How does a protein grip a patch made mostly of β-strands? Valine, isoleucine and phenylalanine offer greasy surface to cover, but they lie among polar groups that give up their water reluctantly. That is our problem on this target, a pyridoxamine 5'-phosphate oxidase putative domain-containing protein from Actinomycetota.

Here is the target: MSVKVTSGDLKKRLDEYGNSAFVVTVDAGFKIKVVNSSIFLEGAFLICTPGQGTLSNLKHNRSVTLIFQPHTEGGFSMIIDGDGEVLDPEEGTIKISFINGVLHRPA

And here is our starting nanobody: QVQLQESGGGLVQAGGSLRLSCAASGNTFFGLPVGWYRQAPGKEREFVAGIFFRITNYADSVKGRFTISRDNAKNTVYLQMNSLKPEDTAVYYCAAQDLVTQRYYWGQGTQVTVSS

Every structure and outcome we will meet is computed, and none comes from an experiment. Residues are numbered sequentially along each chain, without an antibody scheme.

At the outset, the binder touches the target through all three loops, CDR1 to CDR3, and framework Phe47. Each candidate is made from the best design so far, which we call the parent.

## Candidate 1

With Pro33Ala in CDR1 and Phe52Leu and Asn57Arg in CDR2, the binder likely ranks far below the parent. Ala33 keeps proline's partners, but Leu52 loses target Val24. Arg57 lies against target Ala28 and Phe30, keeping a hydrogen bond to the Ala28 backbone while giving up those to Asp27, His60 and Asn61. We cannot divide the blame among the edits.

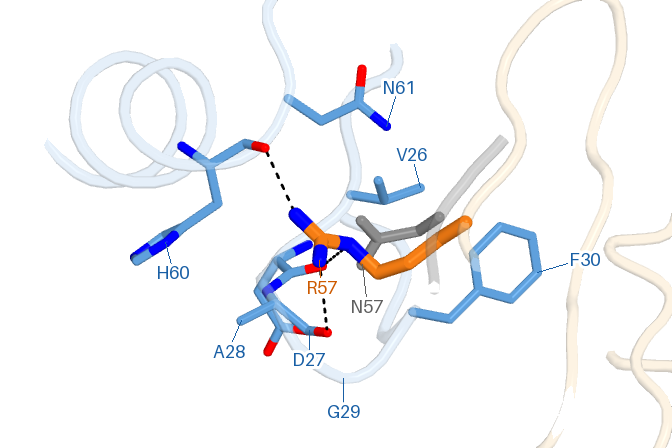
Asn57Arg near target Asp27, Ala28, His60 and Asn61, with the old side chain gray, the new one orange and the target's residues blue. Each close-up shows one of several predicted models, with close polar atoms joined by dashes; the text goes by what most predictions agree on, which may be fewer bonds.

## Candidate 2

Next, Ile55His against the parent: a large predicted advantage to the parent. In CDR2, Ile55 rests on target Val24, Val26 and Ser63. With histidine, the binder cannot be placed reliably, suggesting that a polar ring suits those valines poorly.

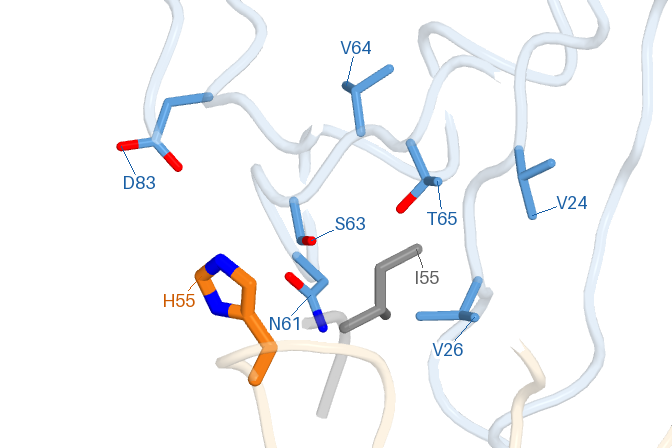
Ile55His among target Val24, Val26 and Ser63.

## Candidate 3

We evaluate Ile55Phe with Asn57Phe, and the pair badly hurts predicted binding. No dependable complex emerges. The rings may crowd the site, and phenylalanine cannot make asparagine's side-chain hydrogen bonds.

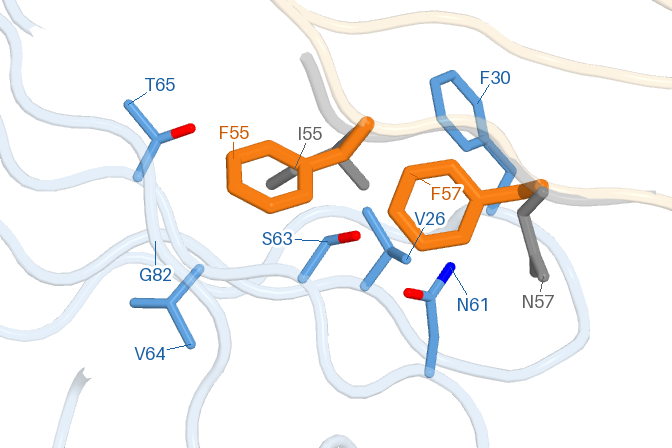
Ile55Phe and Asn57Phe laid onto the parent's pose, near target Val26, Asn61 and Ser63.

## Candidate 4

Swapped into CDR2, Ile51Leu, Phe53Leu and Arg54Pro severely impair modelled binding. In the parent, Ile51 grazes target Phe30, Phe53 covers target Thr65, Ile67 and Ile79, and Arg54 meets target Asp81. The new placement is uncertain; losing the ring or constraining the loop with proline could each contribute.

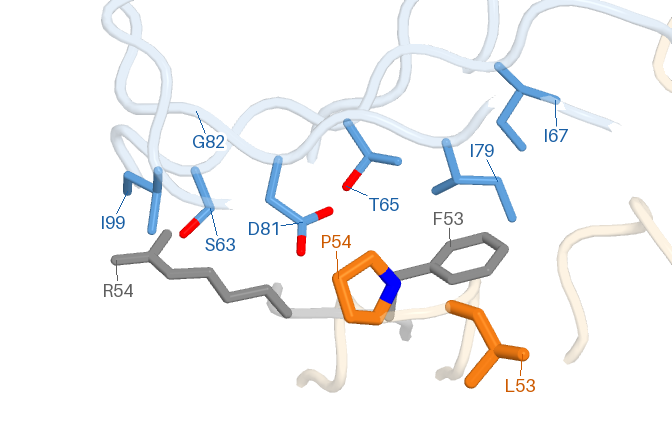
Arg54Pro and Phe53Leu beside target Thr65, Ile67, Ile79 and Asp81.

## Candidate 5

With Phe30Trp, Thr56Ala and Tyr58Asp, the binder likely ranks below the parent. In CDR1, Trp30 keeps target Ile79 and His104 and adds Val102. In CDR2, Ala56 retains the backbone hydrogen bond to target Asn61, but Asp58 loses a glancing contact with target Ala28, and binder Asn57 lets go of target Val26 and Asn61. Extra contact in one place can come with losses elsewhere.

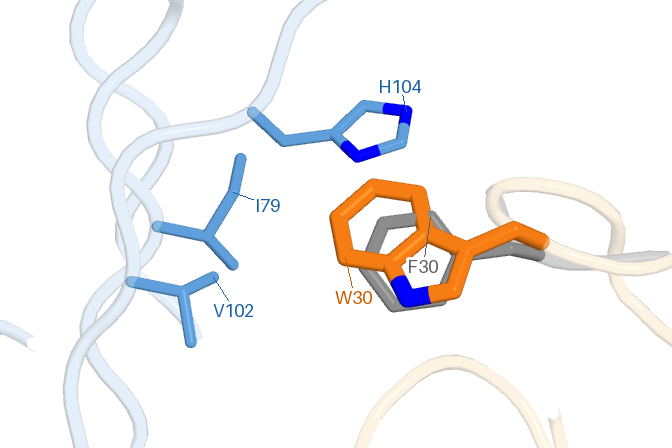
Phe30Trp with target Ile79, Val102 and His104.

## Candidate 6

Gly31Phe against the parent: the predicted advantage goes to the candidate. This CDR1 glycine has no lasting contact, whereas phenylalanine reaches target Ile79 and His104, alongside binder Phe30. Burying more of that patch plausibly explains the gain, even though binder Asn57 again loses target Val26 and Asn61. This becomes our parent.

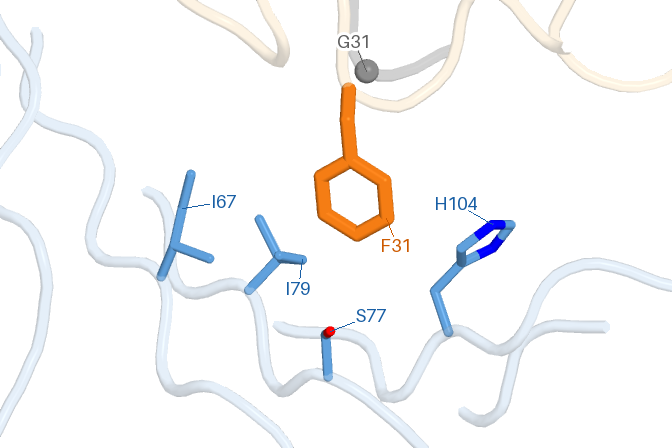
Gly31Phe near target Ile67, Ile79 and His104.

## Candidate 7

When we evaluate Phe52Gln, it sharply hurts computed binding. The ring at this position starts out against target Val24 and Ile32; with glutamine, no convincing arrangement appears. A polar amide is probably a poor cover for those hydrocarbon side chains.

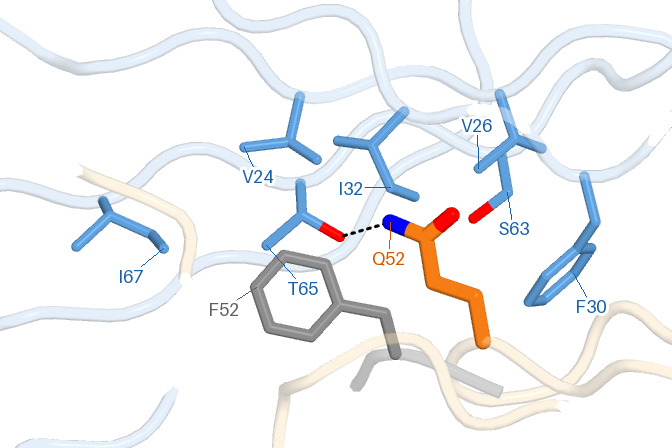
Phe52Gln among target Val24, Ile32, Thr65 and Ile67.

## Candidate 8

Introduced into the parent, Ile51Phe greatly impairs predicted binding. Ile51 only brushes target Phe30, so direct contacts do not explain why the placement becomes unreliable. Perhaps the ring disturbs the binder's own packing beneath CDR2.

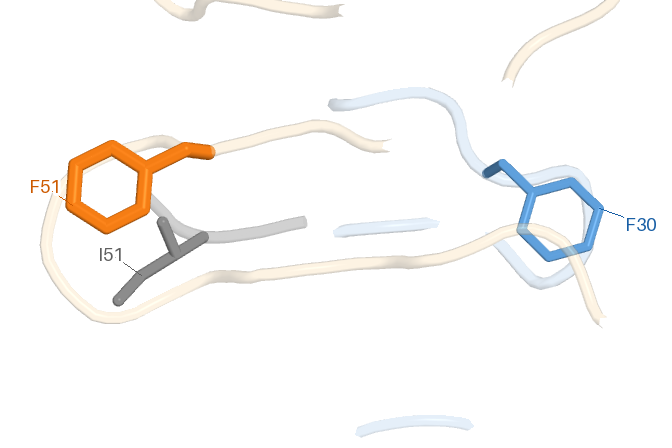
Ile51Phe beside target Phe30.

## Candidate 9

With Ile51Tyr and Leu99Thr, the binder likely falls far below the parent. The complex is again uncertain. Position 51 receives another ring, while CDR3 loses a leucine that starts out on target Ile32. Either edit could be costly.

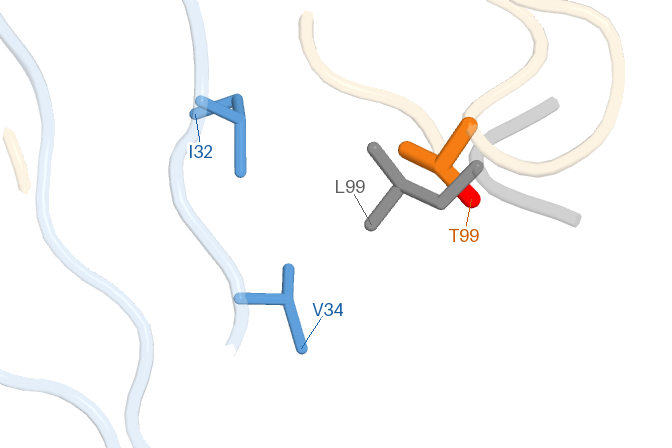
Leu99Thr near target Ile32 and Val34.

## Candidate 10

Phe30Lys against the parent: the prediction favors the parent by a wide margin. A flexible, charged chain replaces the ring on target Ile79 and His104, and the model settles on no trustworthy fit. That patch seems to prefer a broad nonpolar face.

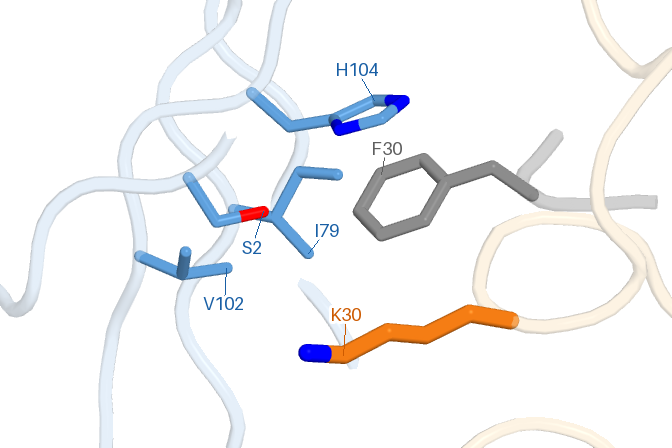
Phe30Lys with target Ile79, Val102 and His104.

## Candidate 11

We evaluate Phe30Leu with Val34Thr, both in CDR1, and modelled binding suffers heavily. There is no reliable complex to inspect. Leucine keeps the greasiness but lacks the flat ring. Binder Val34 hardly meets the target, though a polar replacement might unsettle the loop, so the cause stays open.

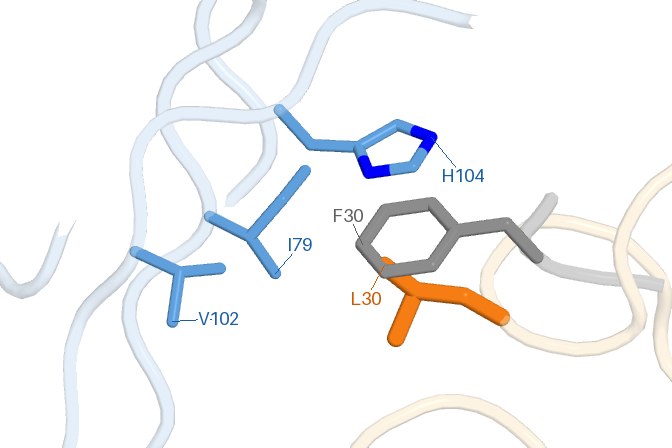
Phe30Leu laid onto the parent's pose, near target Ile79, Val102 and His104.

## Candidate 12

Swapped in together, Thr56Ile, Asn57Gly and Gln102Lys boost predicted binding. Ile56 keeps the backbone hydrogen bond to target Asn61, Gly57 gives up asparagine's remaining hydrogen bonds, and Lys102 in CDR3 comes just within reach of target Ile32 and Val34.

The neighbors shift too: binder Phe52 trades target Ile32 for Thr65, binder Ile55 gains target Phe30, and binder Gln97 replaces Leu99 on target Ile32. This repacking may outweigh the lost bonds, but no single edit can take credit. We carry all three forward.

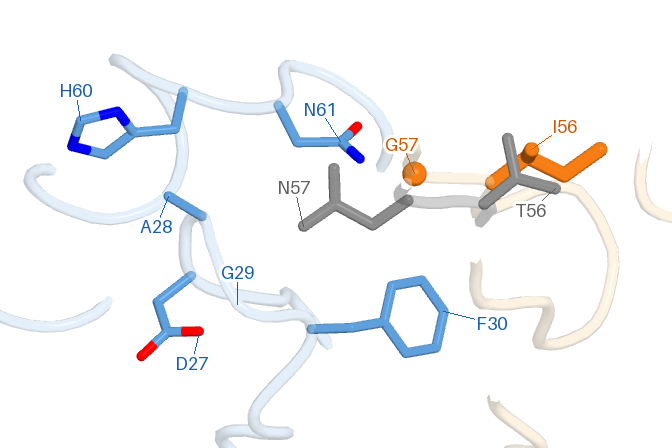
Asn57Gly and Thr56Ile near target Asp27, Ala28, His60 and Asn61.

## Candidate 13

With Ile55Leu, the binder likely ranks below its new parent. Leucine keeps most of isoleucine's partners, trading target Phe30 for Thr25. Elsewhere, binder Phe31, Phe52 and Arg54 lose target Ile67, Thr65 and Asn100, respectively. Moving a side-chain branch seems enough to alter how the loops sit.

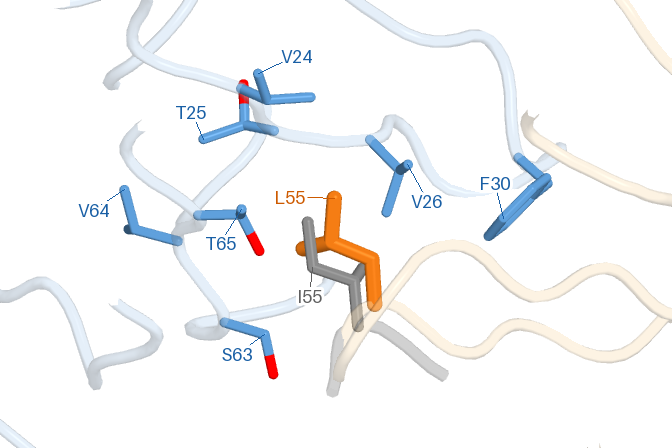
Ile55Leu among target Val24, Thr25, Val26 and Ser63.

## Candidate 14

Phe52Met, Ile55Leu and Ile56Leu against the parent: the computed advantage stays with the parent. Met52 keeps target Val24 but exchanges Thr65 and Ile67 for Ile32, while Leu56 preserves the backbone bond. Since Ile55Leu is unfavorable alone, we learn little about the other two.

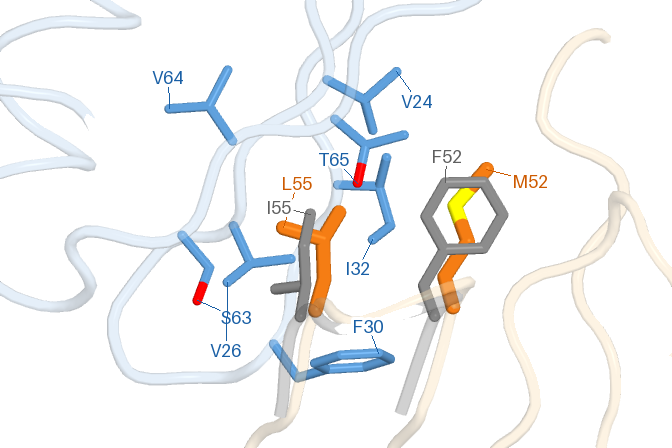
Ile55Leu and Phe52Met near target Val24, Val26, Ile32 and Thr65.

## Candidate 15

We evaluate Gly57Gln with Val100Leu, and the pair helps predicted binding. Gln57 rests against target Ala28, where glycine offers no side chain. In CDR3, Leu100 reaches target Phe22, whereas the shorter valine has no steady partner. Binder Gln97 also gains a hydrogen bond to the backbone of target Phe30, and binder Lys102 settles onto target Val34. Broader coverage is a plausible reason, and both edits join the parent.

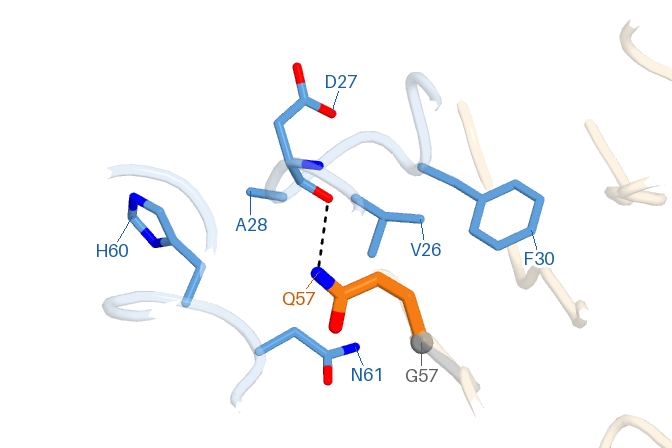
Gly57Gln near target Ala28, Phe30 and Asn61.

## Candidate 16

Placed in the parent, Val34Leu leaves modelled binding about the same. Either side chain merely skims target Phe30, so the extra carbon apparently buys nothing. We keep valine.

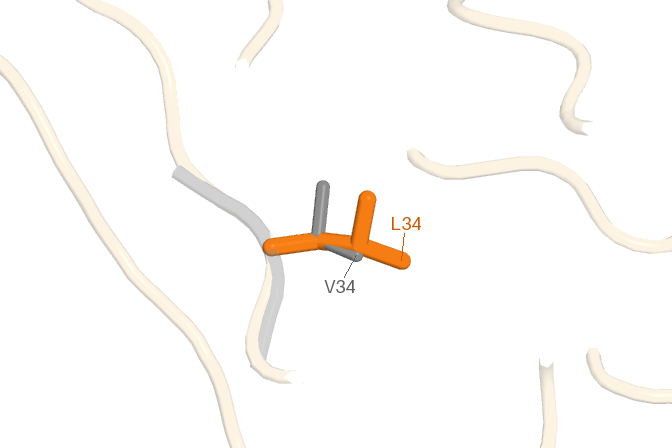
Val34Leu, with no target residue close enough to draw.

## Candidate 17

With Leu99Thr alone, the binder likely ranks below the parent. By now Leu99 lies on target Val24 and Val34, and threonine holds neither. Binder Phe31 and Phe52 also lose target Ile67. The shorter, more polar side chain seems unable to span the gap.

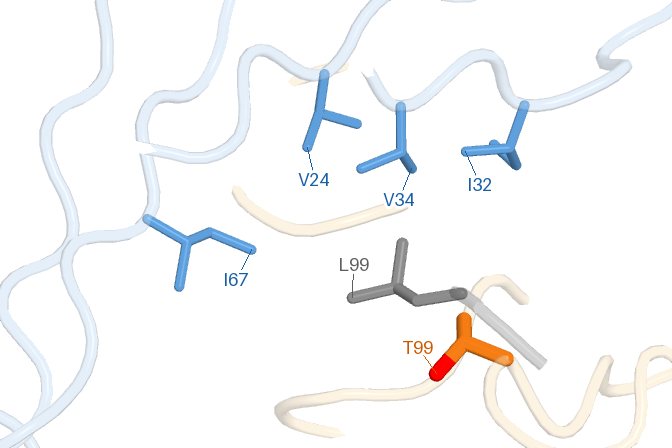
Leu99Thr near target Val24, Ile32, Val34 and Ile67.

## Candidate 18

Val34Met and Gly50Trp against the parent: a large expected advantage to the parent. Both original residues sit at the fringe of target Phe30, and the candidate has no credible docked arrangement. Tryptophan may not fit glycine's space in CDR2, although methionine could contribute.

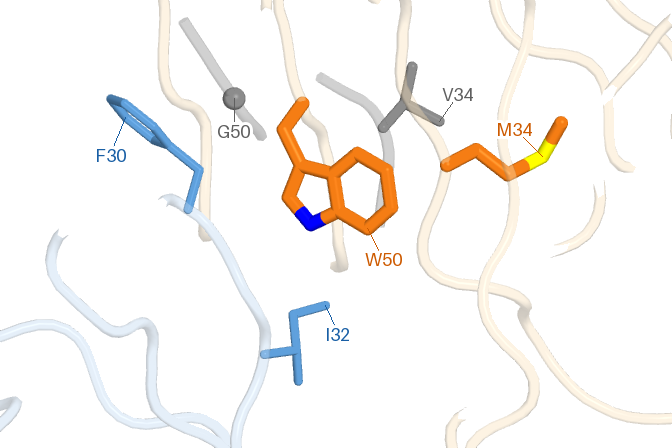
Gly50Trp and Val34Met beside target Phe30 and Ile32.

## Candidate 19

We evaluate Gln97Val, which neither clearly helps nor hurts predicted binding. In CDR3, Gln97 touches target Ile32 and hydrogen-bonds to the backbone there and at target Phe30. Valine loses all of this, so perhaps those bonds only repay the cost of taking the amide out of water. The parent stays.

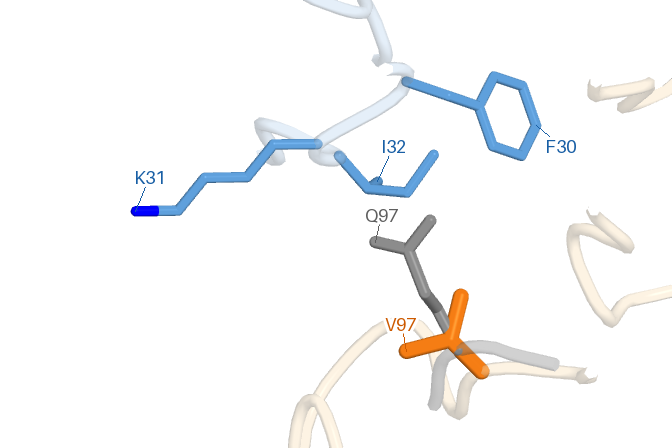
Gln97Val near target Phe30, Lys31 and Ile32.

## What this target asks for

Our best design is candidate 15, predicted to bind far better than the start. Its net edits are Gly31Phe, Thr56Ile, Asn57Gln, Val100Leu and Gln102Lys, and its interface is modelled with confidence.

Here is its sequence: QVQLQESGGGLVQAGGSLRLSCAASGNTFFFLPVGWYRQAPGKEREFVAGIFFRIIQYADSVKGRFTISRDNAKNTVYLQMNSLKPEDTAVYYCAAQDLLTKRYYWGQGTQVTVSS

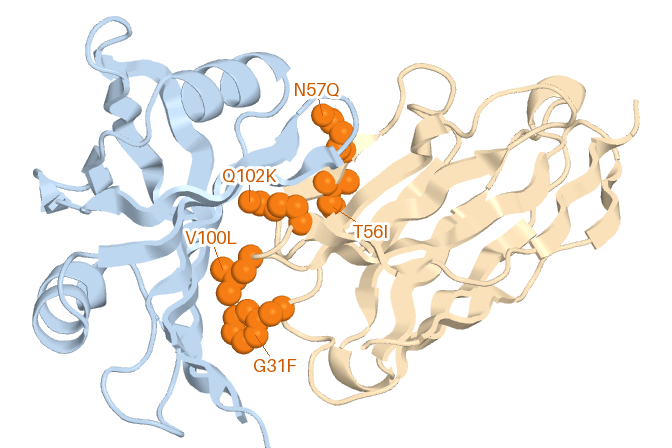
The whole final complex, with the target pale blue, the binder pale orange and the side chains that differ from the start as orange spheres.

The predictions favor a closely fitted hydrophobic cover for the strands. In CDR1, that means phenylalanines at 30 and 31 over target Ile79 and His104. In CDR2, it means Phe52 on target Val24, Thr65 and Ile67, Phe53 on target Thr65 and Ile79, and isoleucine specifically at 55, against target Val24 and Val26. In CDR3, they favor leucine at 99 and, with less direct evidence, at 100, reaching target Phe22.

They allow more freedom at binder position 56, whose backbone bond survives several side chains, and the side-chain hydrogen bonds at 57 and 97 appear dispensable. They argue against polar replacements at binder positions 30, 52, 55 and 99, and against large rings at 51 and possibly 50. Above all, they favor extending nonpolar contact while preserving the shapes that already fit.